# Design review: a nanobody against toxin HicA

Target, toxin HicA: MTRRQKLIEKAMNNPAGIRFKELCLLAEHMGFQKRGGKGSHVVYERDGVEEILTFQDHKGMAKPYQVKQMLAVIEKYRLGERE

Starting nanobody: EVQLLESGGGEVQPGGSLRLSCAASGFDDDFLVTSWYRQAPGKQREWVSHIVDSGYTKYAESVKGRFTISRDNAKNTLYLQMSSLRAEDTAVYYCARLEFGDDGPELVWGQGTLVTVKP

All structures and outcomes described here were computed, and none has been confirmed by experiment.

## The CDR1 and CDR2 surface

The first variant paired V33I in CDR1 with Y56D in CDR2 (numbering is sequential along each chain), and it seemed to hurt predicted binding. It enlarged an aliphatic side chain and replaced an aromatic ring with an acid. Neither it nor the starting design could be placed reliably on HicA, so no contact explained the loss. The starting design remained the incumbent.

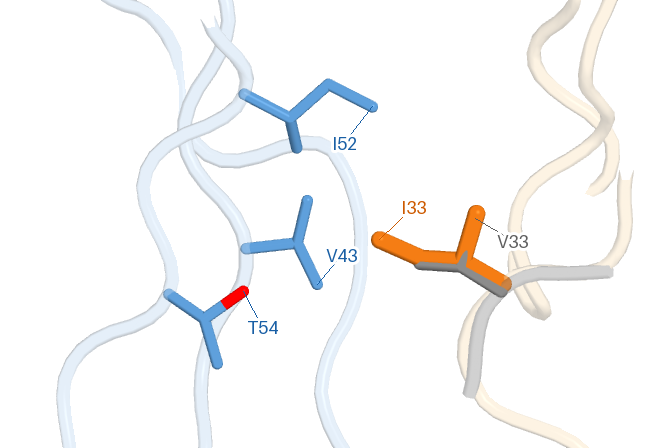
V33I near target Val43, Ile52 and Thr54, with the old side chain in gray, the new one in orange and target residues in blue. Here and below, any dashes link polar atoms that lie close in one sampled model; the discussion ignores those that don't recur across predictions.

F31D with V52Y was predicted to be roughly affinity-neutral. CDR1 traded a ring for a charge while CDR2 gained a ring, but the binding mode stayed uncertain, so this said little about what either position tolerated. Neither edit was kept.

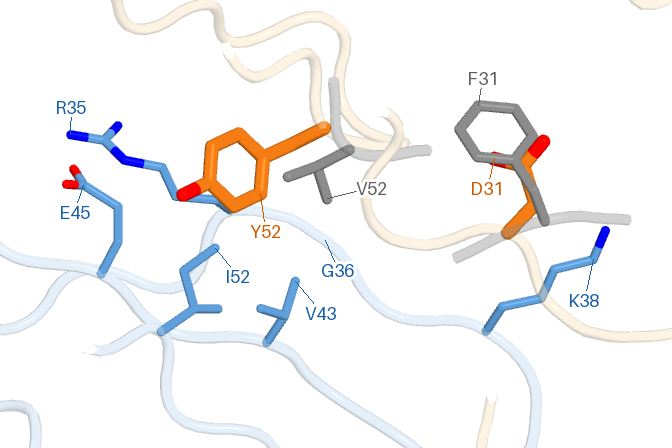
V52Y and F31D with target Arg35, Gly36, Lys38, Val43, Glu45 and Ile52.

The binder was next modified through S54Y, and its predicted affinity fell. A small hydroxyl side chain in CDR2 had become a bulky phenol. Crowding was a possible cause, though there was no dependable pose to check it against.

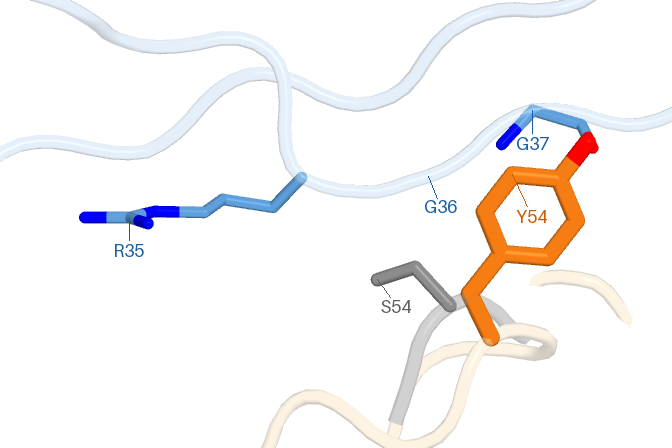
S54Y beside target Arg35, Gly36 and Gly37.

According to the prediction, V33D with V52M made the binder worse at holding the target. Two compact valines gave way to an acid and a long, flexible side chain. With the complex still unsettled, the loss could not be traced to either.

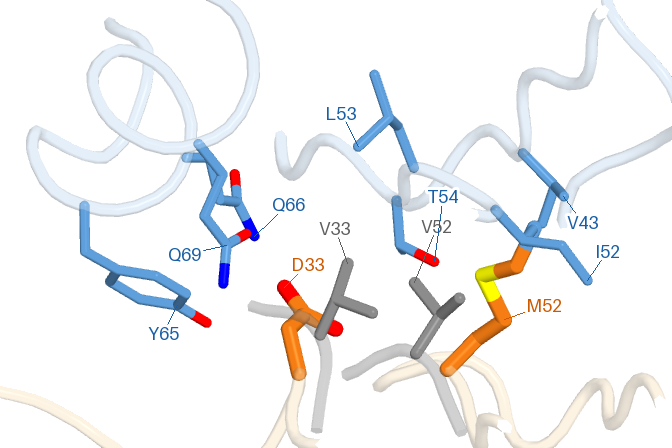
V52M and V33D, with the old binder laid onto the new pose, among target residues including Val43, Ile52, Thr54 and Tyr65.

D30E with K58L rendered the binder less potent in modelled binding. The first edit lengthened a CDR1 acid, and the second removed a positive charge from CDR2. No trustworthy contacts were available to explain the result.

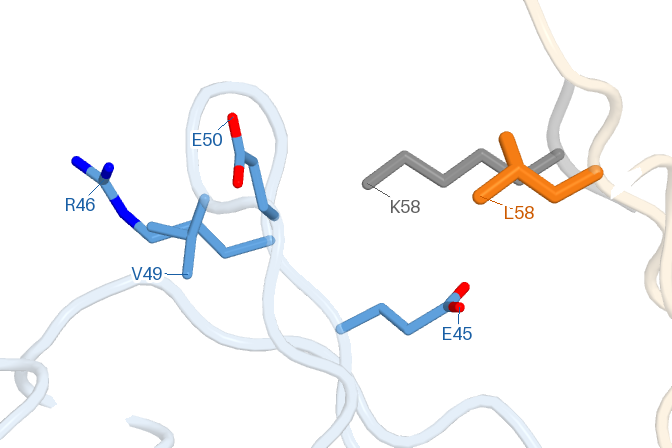
K58L with target Glu45, Arg46, Val49 and Glu50.

S54E, made alone, appeared to weaken predicted binding. The binder's Ser54 had now outperformed both an aromatic and an acidic replacement. Both were larger, which hinted at a size limit, although the pose remained uncertain.

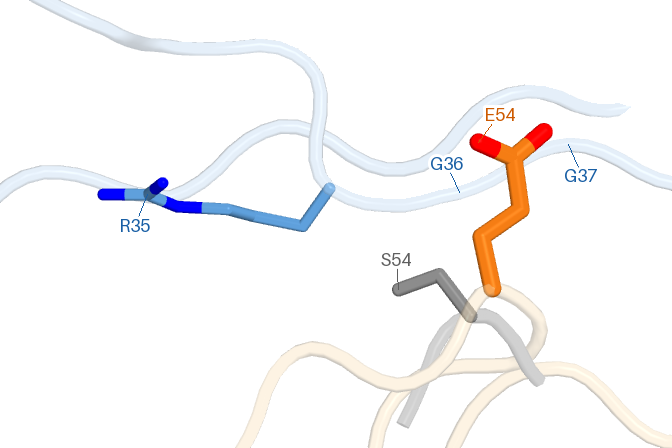
S54E beside target Arg35, Gly36 and Gly37.

The pairing of D30S and K58Y was computed to be affinity-reducing. It replaced two charged binder residues with neutral, hydroxyl-bearing ones, again without a reliable pose. Since positions 30 and 58 had changed together both times, their effects could not be separated.

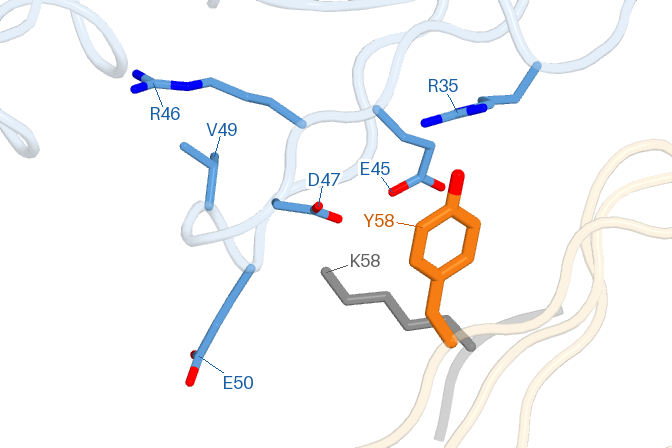
K58Y with target Arg35, Glu45, Arg46, Asp47, Val49 and Glu50.

When CDR1 was modified through F31G and V33E, expected affinity dropped. Glycine can loosen a loop, and glutamate is costly to bury, but no well-defined complex supported either explanation. The starting design was still the incumbent.

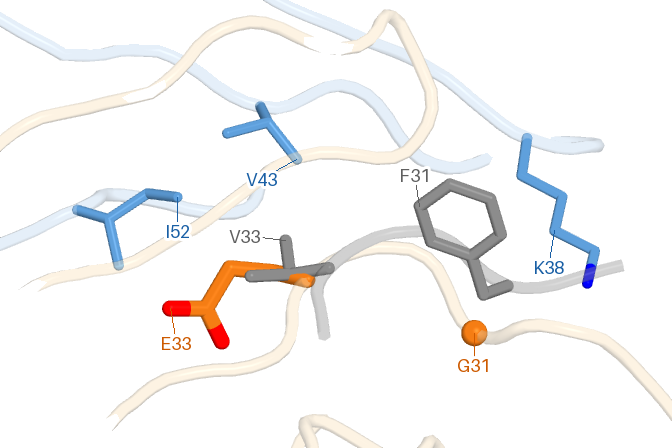
V33E and F31G with target Lys38, Val43 and Ile52.

## Around target Arg35 and Tyr65

By the prediction, Y56W in CDR2 with L107Y in CDR3 made the binder better at holding the target. The nanobody now took up a well-defined position, with its Trp56 resting against target Arg35 and Glu45, while its Tyr107 had no consistent partner. A broad indole ring suits the flat charged group and aliphatic stem of arginine, so Trp56 was a plausible contributor, though neither edit was tested alone. This variant became the incumbent.

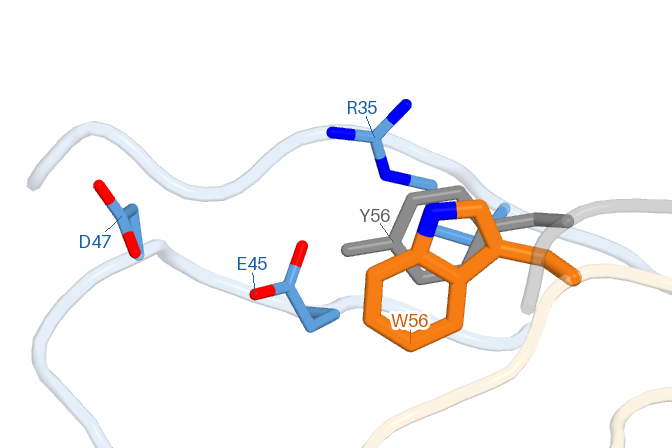
Y56W with target Arg35, Glu45 and Asp47.

D28T with P105E rendered the nanobody a more potent binder in the prediction. Binder position 28 made no lasting contact before or after. In CDR3, Pro105 had lain against target Tyr65; Glu105 preserved that packing and added hydrogen bonds to target Thr54 and Gln69. The backbone of binder Asp102 also gained a hydrogen bond to target Lys63. A carboxylate can accept bonds that proline's ring cannot, which may explain the pair's benefit. Both edits were carried forward.

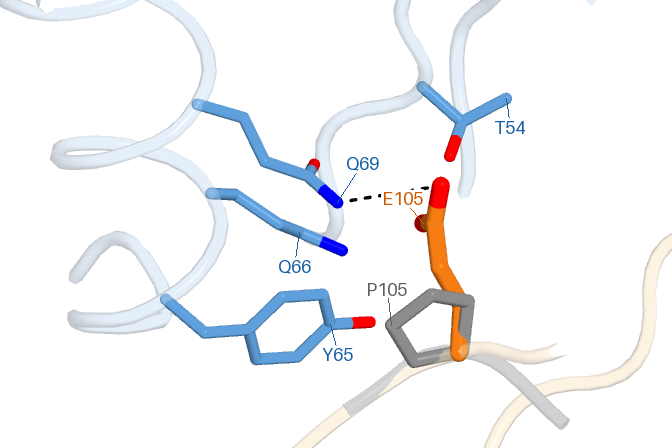
P105E with target Thr54, Tyr65, Gln66 and Gln69.

W56R seemed to hurt predicted binding severely. The binder's Arg56 still lay along target Arg35 and formed a salt bridge with target Glu45, but it brought two positive charges close together. Binder Lys58 also lost its own salt bridge to Glu45, while binder His50 gained a hydrogen bond there. Repulsion and the displaced lysine probably outweighed the new bonds, and Trp56 was retained.

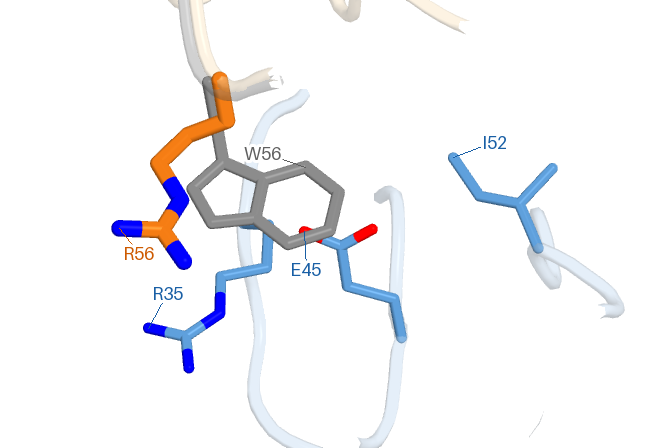
W56R with target Arg35, Glu45 and Ile52.

S54A with Y107F was affinity-reducing in the prediction. The binder's Ser54 had hydrogen-bonded to the backbone of target Arg35, whereas alanine only grazed Arg35 and Gly36. Binder position 107 went from brushing target Ile52 to having no stable contact. Target Glu45 again exchanged its salt bridge with binder Lys58 for a hydrogen bond with binder His50, and also lost its packing with Trp56. Removal of the serine hydroxyl was the likelier cause, though it was not isolated. The incumbent stood.

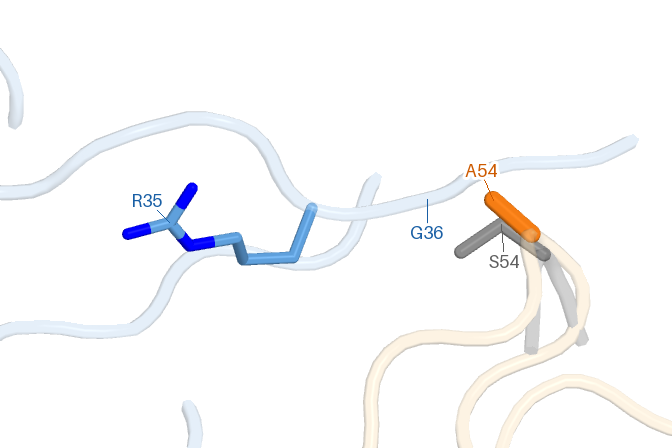
S54A beside target Arg35 and Gly36.

CDR3 was then modified through G101Y, and computed affinity rose. Neither glycine nor tyrosine engaged the target consistently, but the nearby binder residues Gly104, through its backbone, and Glu105 gained hydrogen bonds to target Tyr65. The benefit was therefore probably indirect: replacing a flexible glycine may have favored a loop shape that presented those neighbors better. The variant became the incumbent.

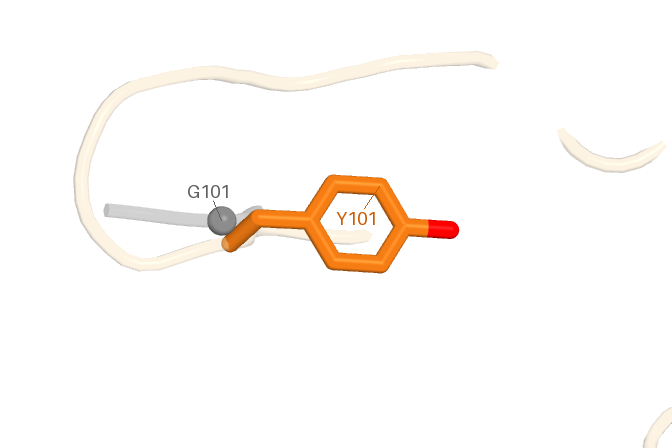
G101Y, with no target residue near enough to be drawn.

## The target's strands and adjoining loop

According to the prediction, V52W with S54W left the binder far worse at holding the target. Its Trp52 kept valine's contact with target Val43 and also reached target Ile52, but Trp54 merely brushed target Arg35 where serine had made a hydrogen bond. Elsewhere, binder Leu32 came away from target Thr54, binder Val33 left target Val43, and binder Asp53 lost its bond to the backbone of target Gly37. The two large rings may have wedged apart closely fitted surfaces, and neither was kept.

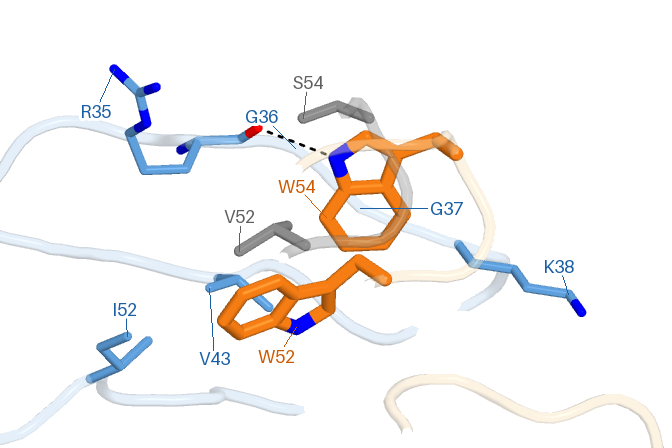
V52W and S54W with target Arg35, Gly36, Gly37, Lys38, Val43 and Ile52.

T34M with H50Y rendered the binder more potent in modelled binding. Like histidine, its Tyr50 sat against target Ile52, and the longer side chain also hydrogen-bonded to the backbone of target Glu50. Binder position 34 had no steady partner in either form, yet CDR1 contacts shifted around target Lys38: the salt bridge passed from Asp30 to Asp29, the Asp30 backbone gained a hydrogen bond, and Leu32 packed against the lysine. Binder Val33 lost contact with target Ile52. Either the new ring or the CDR1 adjustment could have supplied the gain, and both edits entered the incumbent.

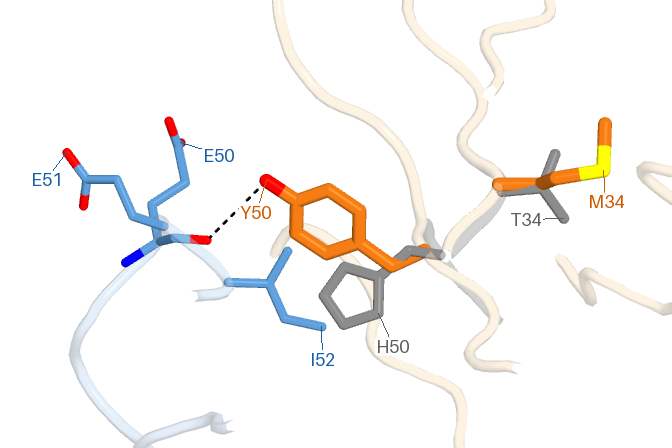
H50Y and T34M with target Glu50, Glu51 and Ile52.

D53S with F100G appeared to do great harm to predicted binding. The binder's Asp53 had fitted against target Gly36 and Gly37 and bonded to the Gly37 backbone, whereas serine only skimmed Gly37 and Lys38. Binder Phe100 had covered target His41 and Thr54, and glycine offered nothing in its place. Binder Asp29 and Leu32 also lost their hold on target Lys38, as did Asp102 on target Lys63. Trimming both side chains probably loosened the wider interface, though each edit's share was unknown. The incumbent was unchanged.

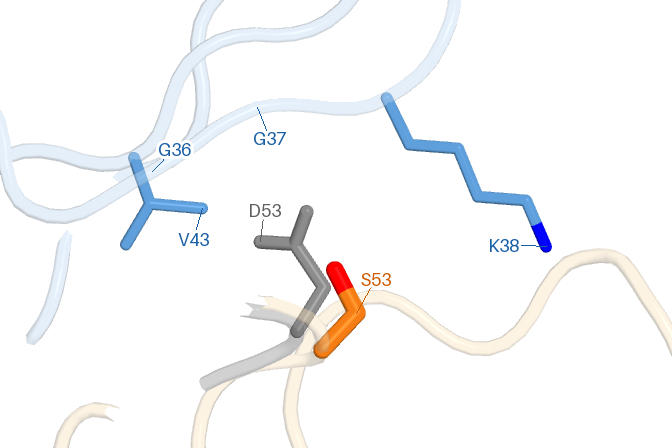
D53S with target Gly36, Gly37, Lys38 and Val43.

D30S with Y50F came out about affinity-neutral in the prediction. Binder Ser30 kept the hydrogen bond to target Lys38, which ran through the binder's backbone and needed no acid. Binder Phe50 lost the bond to target Glu50 but stayed against target Ile52, which binder Val33 also reached again. This suggested that the ring at position 50 mattered more than its hydroxyl, although compensation was possible. The edits were not carried forward.

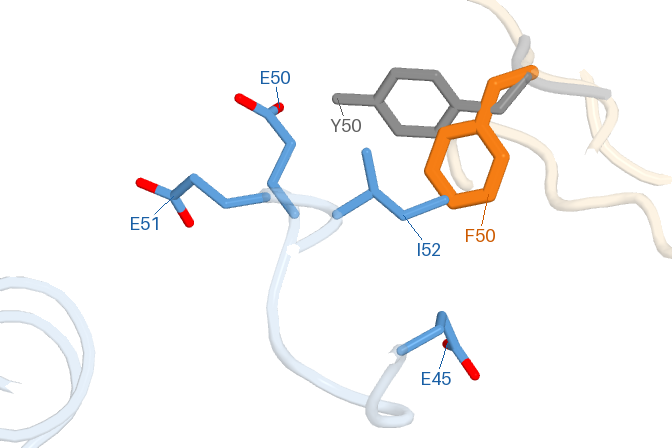
Y50F with target Glu45, Glu50, Glu51 and Ile52.

## The interface as a whole

The best design overall carried D28T, T34M, H50Y, Y56W, G101Y, P105E and L107Y. It had a confidently modelled interface and was predicted to bind far better than the starting nanobody.

Its sequence: EVQLLESGGGEVQPGGSLRLSCAASGFTDDFLVMSWYRQAPGKQREWVSYIVDSGWTKYAESVKGRFTISRDNAKNTLYLQMSSLRAEDTAVYYCARLEFYDDGEEYVWGQGTLVTVKP

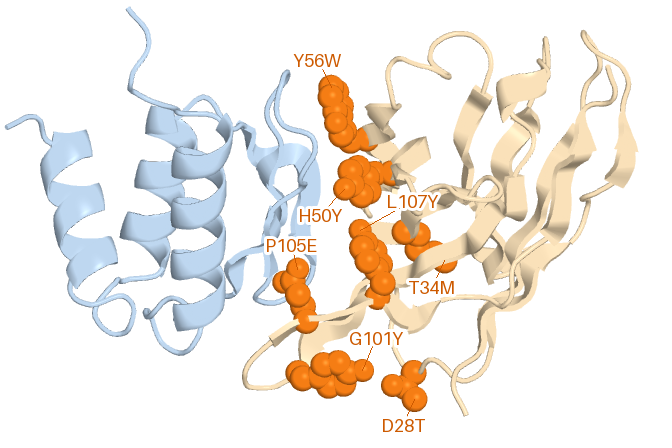
The whole final complex, with the target in pale blue, the binder in pale orange and side chains that differ from the start as orange spheres.

The predictions favored a close hydrophobic fit over HicA's strands. Binder Leu32, Val33 and Val52 met target Val43, while Leu32 and the ring of Phe100 covered target His41 and Thr54. Further aromatics flanked this patch: binder Trp56 on target Arg35, tyrosine or phenylalanine at binder position 50 on target Ile52, and framework Trp47 on target Glu50.

They also favored short polar side chains, binder Asp53 and Ser54, against the target backbone from Arg35 to Gly37, and complementary charges, with binder Asp29 facing target Lys38 and binder Lys58 facing target Glu45. In CDR3, the preferred arrangement had Glu105 bonding to target Thr54 and Tyr65 and the loop's backbone bonding to target Lys63 and Tyr65, with Tyr101 apparently helping indirectly.

The clearest things to avoid, judging by predictions for single edits, were a positive charge at binder position 56 and larger side chains at 54. Paired edits argued, less specifically, against acids at binder position 33, tryptophans at both 52 and 54, replacing Lys58, and trimming Asp53 and Phe100 together.